Reshaping an antibody against a DUF4259 protein

The starting design is an antibody Fv that sits across an acidic, largely helical face of its target, a DUF4259 domain-containing protein from an unclassified Nocardiopsis. All structures here are computed, so every effect on binding is a prediction rather than a measurement.

Target sequence: MGTWGAGVFENDTAEDLLEALAPMDSGGRERLLVSVLAPAGSVDPAEALAGVALVAVGISGNPVFSGAEDHPGMENWFRRDSLVGICGIALRVLQVMENESHQYWNGWIDEDDKAEALVDVARMKSMLSGG

Starting design: VH: QVHLEESGGGLVKPGGSLRLSCVASGFDFSRYRMSWIRQAPGKGLEWLSYILKYPFFGSNADSMKGRFTISRDNARSSLYLQVHSLRVEDTAVYYCARRAVNGPRRVGGYDHWGQGTLVTVSS VL: QSALTQPPSASGTPGQRVTISCSGSSSNFRDYLFHWYQQLPGTAPKLLIYSDNRRPSGVPDRFSGSRSGTSASLAISGLRSEDEADYYCAAAGYRNRPEVFGTGTKVTVL

Structure prediction before any mutation:
Amino acid sequence: MGTWGAGVFENDTAEDLLEALAPMDSGGRERLLVSVLAPAGSVDPAEALAGVALVAVGISGNPVFSGAEDHPGMENWFRRDSLVGICGIALRVLQVMENESHQYWNGWIDEDDKAEALVDVARMKSMLSGG
Amino acid sequence: QVHLEESGGGLVKPGGSLRLSCVASGFDFSRYRMSWIRQAPGKGLEWLSYILKYPFFGSNADSMKGRFTISRDNARSSLYLQVHSLRVEDTAVYYCARRAVNGPRRVGGYDHWGQGTLVTVSS
Amino acid sequence: QSALTQPPSASGTPGQRVTISCSGSSSNFRDYLFHWYQQLPGTAPKLLIYSDNRRPSGVPDRFSGSRSGTSASLAISGLRSEDEADYYCAAAGYRNRPEVFGTGTKVTVL
Repeated sequence: MGTWGAGVFENDTAEDLLEALAPMDSGGRERLLVSVLAPAGSVDPAEALAGVALVAVGISGNPVFSGAEDHPGMENWFRRDSLVGICGIALRVLQVMENESHQYWNGWIDEDDKAEALVDVARMKSMLSGG
Repeated sequence: QVHLEESGGGLVKPGGSLRLSCVASGFDFSRYRMSWIRQAPGKGLEWLSYILKYPFFGSNADSMKGRFTISRDNARSSLYLQVHSLRVEDTAVYYCARRAVNGPRRVGGYDHWGQGTLVTVSS
Repeated sequence: QSALTQPPSASGTPGQRVTISCSGSSSNFRDYLFHWYQQLPGTAPKLLIYSDNRRPSGVPDRFSGSRSGTSASLAISGLRSEDEADYYCAAAGYRNRPEVFGTGTKVTVL
């Protein structure tokens, strides 16, 4: 099977974001993360969801998403007080994206893969809400 | 319409250096990953390097050969390849190419290519 | 060293179906996605198929891609004279930035 997985980091756009973030200092990482979550910066839904996942990982300390293993220490990339300050923005992105009528879901052909992708969305929402 | 135009090729002796340029128009250059790909006469395509869209950190990939350095100037919508210590086997047409932005579960191909610029390395 | 091997040539008459194989030499290609490029004589390559089996806008549906393990295949059904070109597979992964190009196949329309 040559198809990629359904995880939030399992796409080209997400991996470009992770590659850019990895060598940055904490200030640069924070500025980039904010920009991908802001409405003007969220022209790419896959990038925005990857940003939300990074907030969720940082808040929970738990890098559960497939692909996180290629970036050890990503749960510590951002200062916690910075993440708390943008958690509301991340949750608003999830509210927009969890709506299956959003154009992002038009790229999902296989319903089982789409269902798995929605599990990641639900997981991120739980991680951000419950701490 | 999307357009990519390479320049800076030419005839050079072994050991020489060139700076190849690629000027982009018809799209927001600053939002795309870019690559250099070459093709020796009568041969296949060879990927050389890529550079990410993110401008603040060295998103330059090192060439496999260590002799090539990719860079970009988003204000001029321009991509560059500095090639050093040229050898006869570096003779090729050099293309710049734009990586497509795709949705989930996809890896983009190169959806737009320039016409290429010929580099000839000969004594 | 990773390589993608294609037959050097393939041919058919107008209306026939032509298939081109692309065989990966390494198990690493399991995690890659395959693209196909068409290169008409004297021109730059053009993206024909991406992510194993997707067609860009403007590519006719008589071009199709498929994948099995570390190998990919391009099929051209309803062969036309304008399909005479070189065809390259390529493999790329979201975790691996170097892209690998196949050896190329020259398609001749008889």

Numbering runs sequentially along each chain. Antibody residues are marked heavy or light, and all others belong to the target.

Heavy R33, heavy K53, heavy R99 and heavy R105 form salt bridges with target acids, as do light R95 and light R97. Heavy Y54 rests against the target's L17, A20 and L32, while light L33 and light Y94 meet its W4.

What happens with heavy R to N at position 33, heavy Y to K at position 54 and light L to F at position 33? The arginine pairs with D12 and D16, the tyrosine adds a hydrogen bond with E47 to its packing, and the leucine touches W4.

Result: This candidate is predicted to weaken binding sharply, and no reliable pose emerges. Lost salt bridges and a charge on a nonpolar patch are plausible causes.

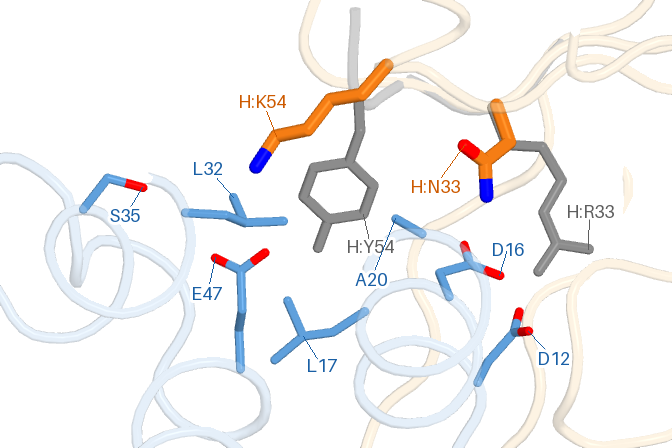
Heavy Y to K at position 54 and R to N at position 33 (old side chains gray, new orange) near target D12, D16, L17 and E47 (blue). In every panel, a dashed line is a polar contact in that particular model; some don't hold up in repeat predictions, and the text doesn't count them.

What about heavy R to S at position 31, Y to F at position 50 and R to E at position 99? In that order, the originals graze V43, hydrogen-bond to E19 and pair with D12.

Result: The set is expected to hurt badly. The antibody cannot be placed with confidence, perhaps because the glutamate repels D12.

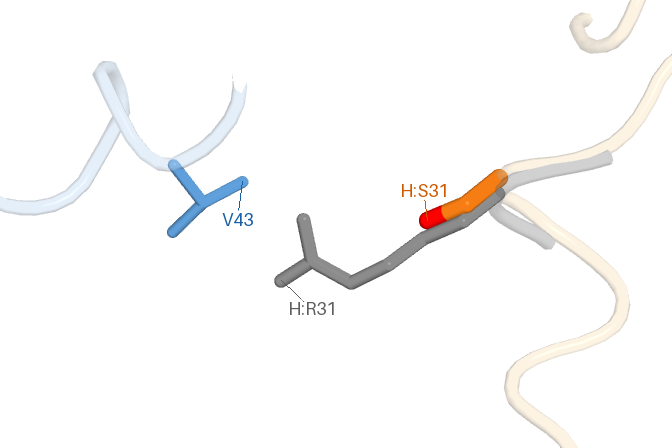
Heavy R to S at position 31, beside target V43.

How do heavy G to P at position 103, P to H at position 104 and R to T at position 105 fare? The glycine has no lasting contact, the old proline lies against Y104 and W108, and the arginine reaches W4, W108 and D113.

Result: The replacements are predicted to be helpful, and this becomes the parent sequence. Heavy P103 brushes Y104, heavy H104 meets G107, and heavy T105 has no stable partner. Heavy R106 releases G107, takes over the D113 salt bridge and reaches W4 and G5. Proline may stiffen the loop in a useful shape.

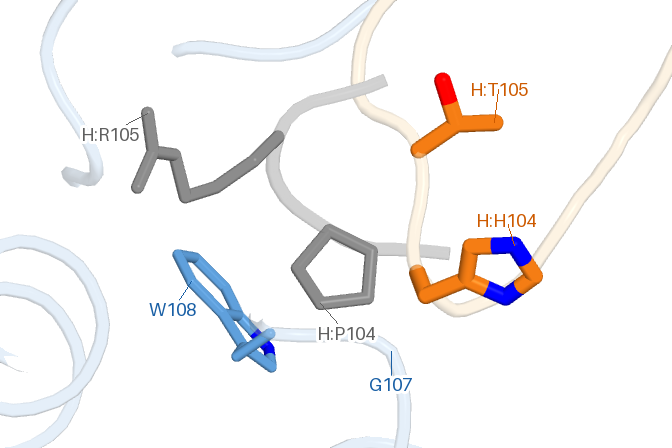
Heavy R to T at position 105 and P to H at position 104, with target G107 and W108.

What follows from heavy K to D at position 53, F to S at position 57 and G to D at position 108? The lysine pairs with E47, the phenylalanine leans on M24, and the glycine backbone hydrogen-bonds to D12.

Result: This is predicted to be highly deleterious, with no dependable pose. Both aspartates would face acids, making repulsion a likely factor.

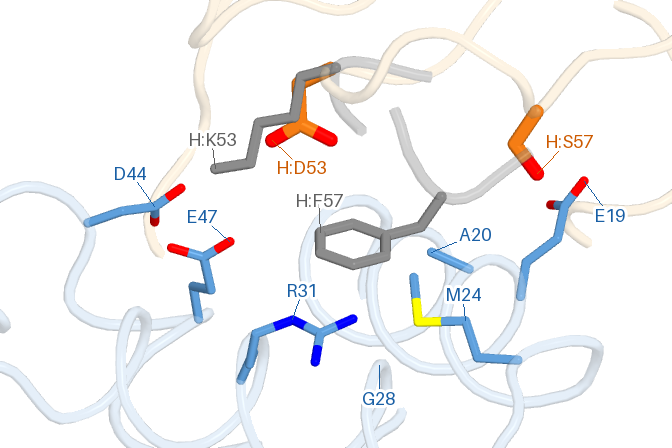
Heavy F to S at position 57 and K to D at position 53, near target M24, D44 and E47.

What of heavy R to I at position 31, F to I at position 57 and R to V at position 99? The current residues skim V43, rest on M24 and pair with D12.

Result: The trio is predicted to weaken binding greatly, and its placement is uncertain. Shedding positive charge and an aromatic ring may cost both attraction and packing.

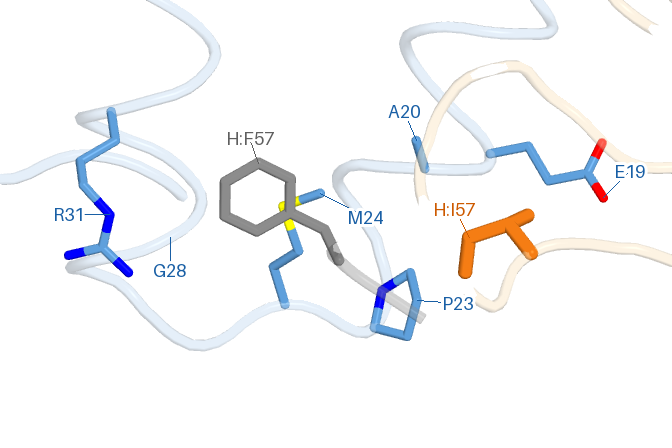
Heavy F to I at position 57, near target A20, P23 and M24.

How does the design respond to heavy V to N at position 107, light D to L at position 31 and light L to W at position 33? The valine sits against D12, the aspartate grazes T3 and W4, and the leucine contacts W4.

Result: They are expected to hurt considerably. Light L31 engages T3 and light W33 covers G2 and W4, but heavy N107 only skims the target. Heavy R33 loses D12 and heavy R106 loses W4 and G5, which may outweigh the gains.

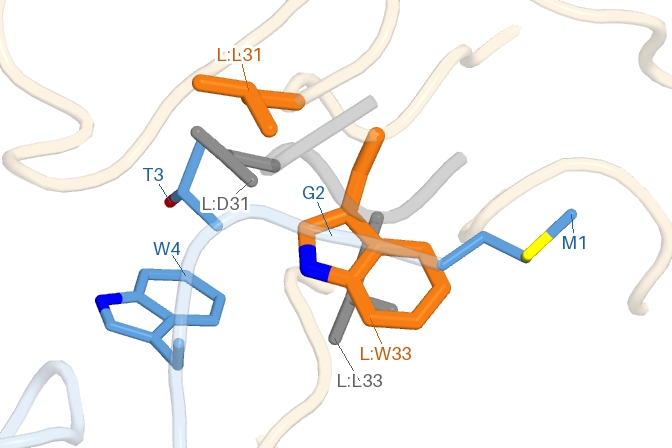
Light D to L at position 31 and L to W at position 33, with target G2, T3 and W4.

What comes of heavy Y to I at position 54, heavy P to V at position 103 and light L to Y at position 33? The tyrosine spans the L17 patch and E47, the proline brushes Y104, and the leucine meets W4.

Result: The candidate is predicted to be very harmful and finds no convincing pose. One possible reason is that isoleucine lacks tyrosine's reach and hydroxyl.

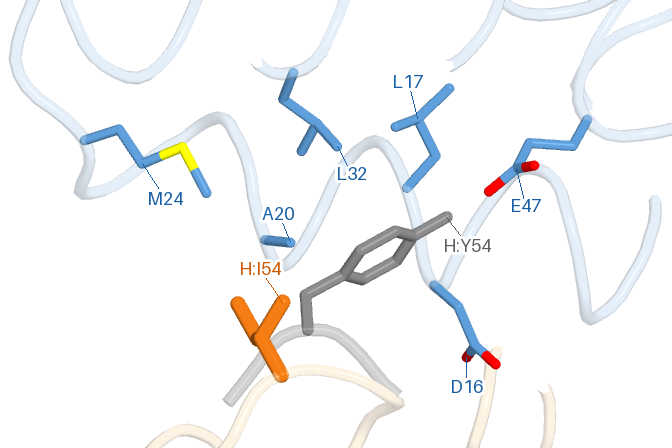
Heavy Y to I at position 54, among target L17, A20, L32 and E47.

And heavy Y to A at position 54, H to A at position 104 and V to I at position 107? The originals lie against the L17 patch, G107 and D12, respectively.

Result: Binding is predicted to weaken severely, leaving the pose unresolved. Alanine probably leaves the tyrosine's patch uncovered, though its effect is not isolated.

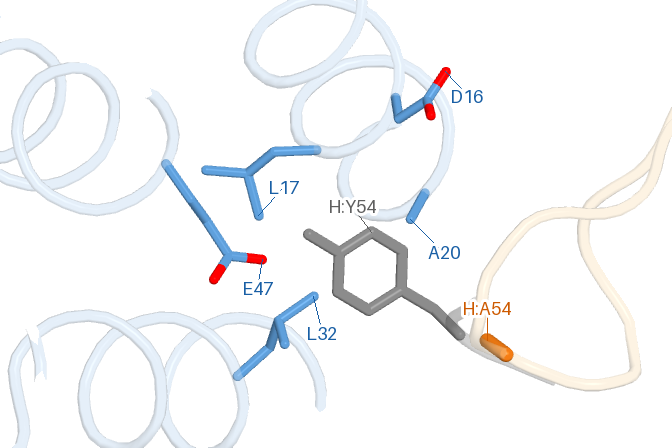
Heavy Y to A at position 54, facing target L17, A20, L32 and E47.

What do heavy A to I at position 100, heavy V to T at position 107 and light D to N at position 31 do? The alanine has no regular partner, the valine touches D12, and the aspartate skims T3 and W4.

Result: Together they are predicted to strengthen binding, giving a new parent sequence. In a shifted pose, heavy T107 hydrogen-bonds to D12 through side chain and backbone, and the backbone of heavy N102 joins in. Heavy I100 grazes D12, while light N31 sits free. Heavy R33 switches from D12 to E19 and heavy R99 also lets go of D12, so hydrogen bonds appear able to replace those salt bridges.

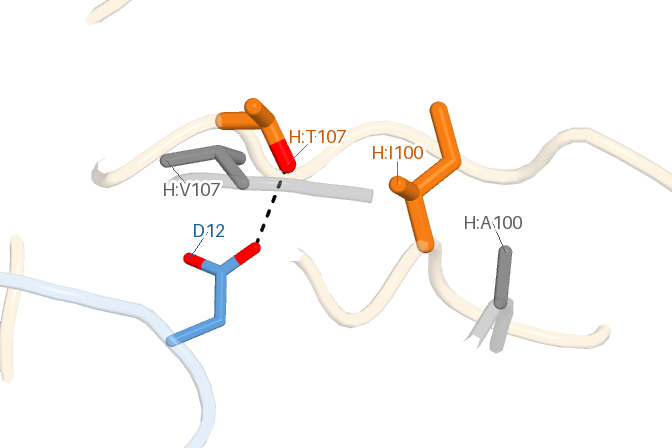
Heavy V to T at position 107 and A to I at position 100, around target D12.

What is the effect of heavy L to W at position 52, heavy T to D at position 105 and light Y to E at position 32? The leucine nestles against D16, E19 and A20, the threonine shares a backbone hydrogen bond with D12, and the tyrosine brushes W4.

Result: The combination is predicted to be strongly deleterious, with no trustworthy pose. Tryptophan may crowd the helix, and the added acids may repel the target.

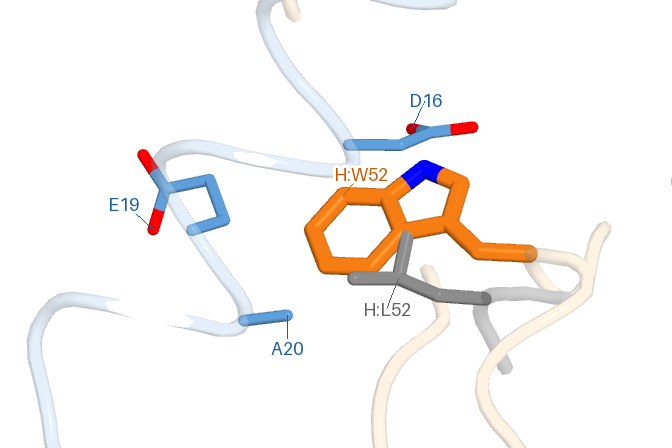
Heavy L to W at position 52, beside target D16, E19 and A20.

How about heavy L to A at position 52, heavy N to A at position 102 and light Y to W at position 94? The leucine covers D16, E19 and A20, the asparagine backbone holds D12, and the tyrosine rests on E15.

Result: This is expected to hurt a great deal. Light W94 keeps E15, but the pose moves, heavy A52 reaches only D16, and heavy A102 leaves D12. The heavy-chain losses seem the likelier cause.

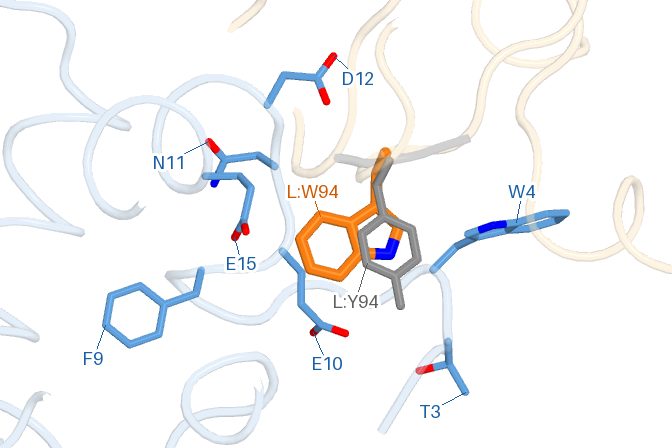
Light Y to W at position 94, near target W4 and E15.

Where do heavy Y to K at position 50, P to T at position 103 and H to F at position 104 lead? The tyrosine hydrogen-bonds to E19, the proline backbone bonds to Y104, and the histidine bonds to the Y104 backbone while covering G107 and W108.

Result: A large weakening of binding is predicted, and the pose is uncertain. The loop may lose both proline's rigidity and histidine's hydrogen bond.

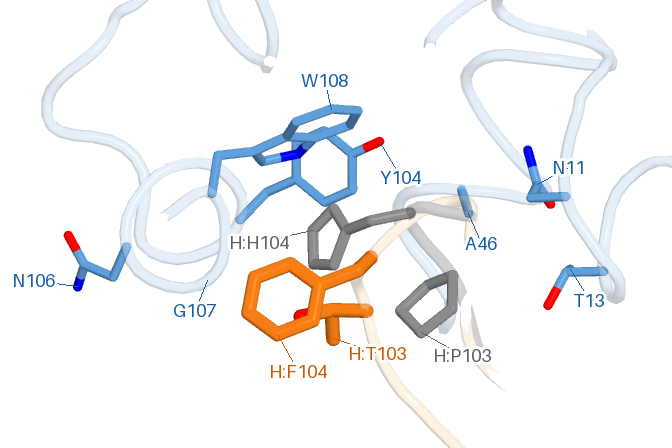
Heavy H to F at position 104 and P to T at position 103, near target Y104, G107 and W108.

What changes with heavy R to N at position 31, heavy G to S at position 58 and light Y to R at position 94? The arginine grazes V43 and D44, the glycine has no lasting contact, and the tyrosine touches E15.

Result: The replacements are predicted to be markedly harmful. Light R94 gains W4 and a salt bridge to D70, heavy N31 skims V43, and heavy S58 stays clear. The antibody shifts and heavy N102 loses D12, which may matter more.

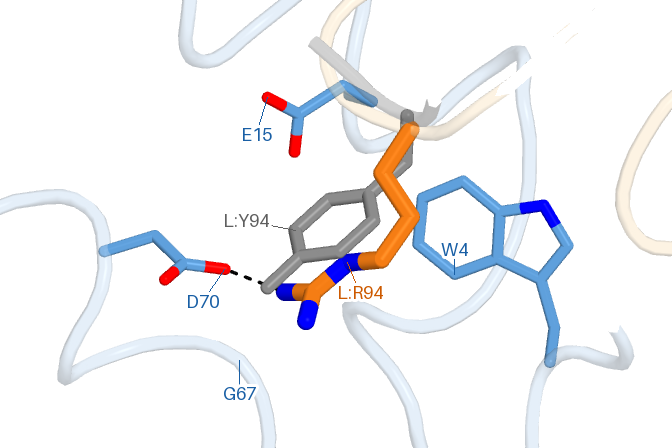
Light Y to R at position 94, with target W4, E15 and D70.

What about heavy K to N at position 53, heavy P to F at position 103 and light N to T at position 31? The lysine pairs with D44 and E47, the proline backbone bonds to Y104, and the asparagine sits free.

Result: This candidate is expected to hurt substantially. Heavy F103 meets P45 and Y104, and light T31 meets T3. However, the pose shifts, heavy N53 holds neither acid and heavy N102 releases D12, losses the new packing probably cannot repay.

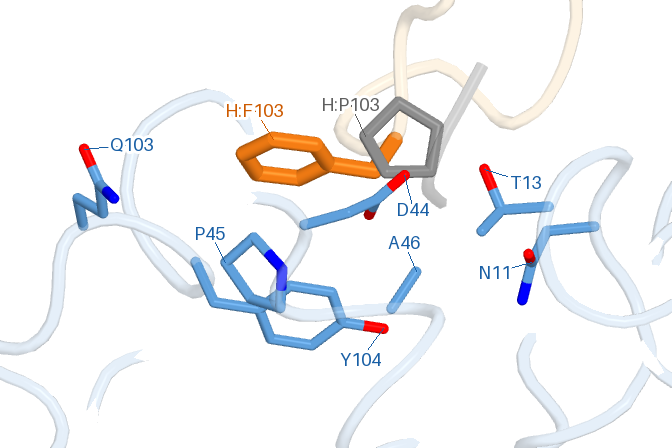
Heavy P to F at position 103, near target P45 and Y104.

How do heavy Y to G at position 50, heavy T to I at position 105 and light G to D at position 93 fare? The tyrosine touches and hydrogen-bonds to E19, the threonine backbone holds D12, and the glycine has no regular partner.

Result: They are predicted to be beneficial and enter the parent sequence. Heavy I105 keeps the D12 backbone bond, while heavy G50 and light D93 stay clear of the target. Light Y94 loses E15, but heavy R31 pairs with D44 and heavy R106 gains N11 and the W4 backbone, suggesting an indirect benefit.

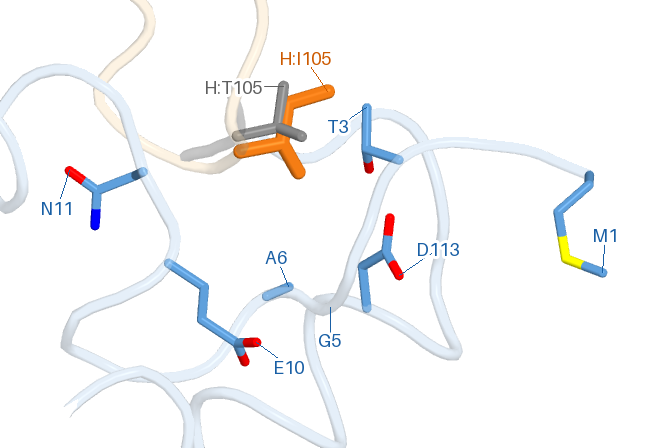
Heavy T to I at position 105, near target E10, N11 and D113.

That candidate is the best overall, with a confidently modelled interface and far stronger predicted binding than the start. It carries heavy G50, I100, P103, H104, I105 and T107, plus light N31 and D93.

Final design: VH: QVHLEESGGGLVKPGGSLRLSCVASGFDFSRYRMSWIRQAPGKGLEWLSGILKYPFFGSNADSMKGRFTISRDNARSSLYLQVHSLRVEDTAVYYCARRIVNPHIRTGGYDHWGQGTLVTVSS VL: QSALTQPPSASGTPGQRVTISCSGSSSNFRNYLFHWYQQLPGTAPKLLIYSDNRRPSGVPDRFSGSRSGTSASLAISGLRSEDEADYYCAAADYRNRPEVFGTGTKVTVL

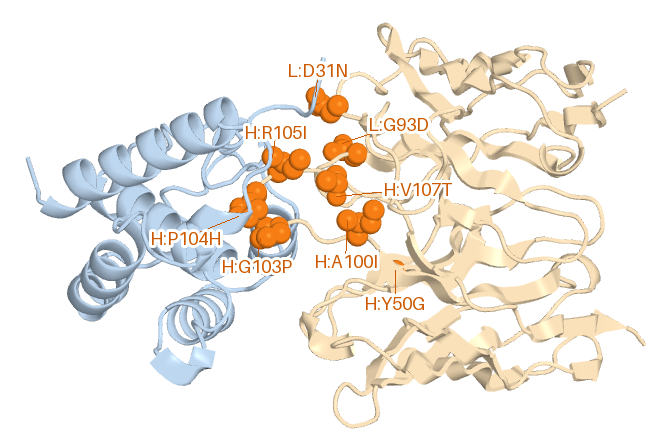
The final complex, with the target pale blue, the antibody pale orange and side chains that differ from the start as orange spheres.

Because the replacements come in threes, preferences at single positions are inferences. The predictions favor positive side chains facing the target's acids: heavy R31 at D44, heavy R33 at D16 and E19, heavy K53 at D44 and E47, heavy R106 at E10 and E15, and light R95 at D70. For packing, they favor medium-sized heavy L52 and aromatic heavy Y54 and heavy F57 around A20, with light L33 on W4. They also favor a loop that holds D12 through the backbones of heavy N102 and heavy I105 and the hydroxyl of heavy T107, with rigid heavy P103 and polar heavy H104 beside the target's Y104.

The predictions disfavor adding acids opposite target acids, stripping away positive charges, shrinking the residues around A20, and gaining contacts elsewhere at the expense of the grip on D12.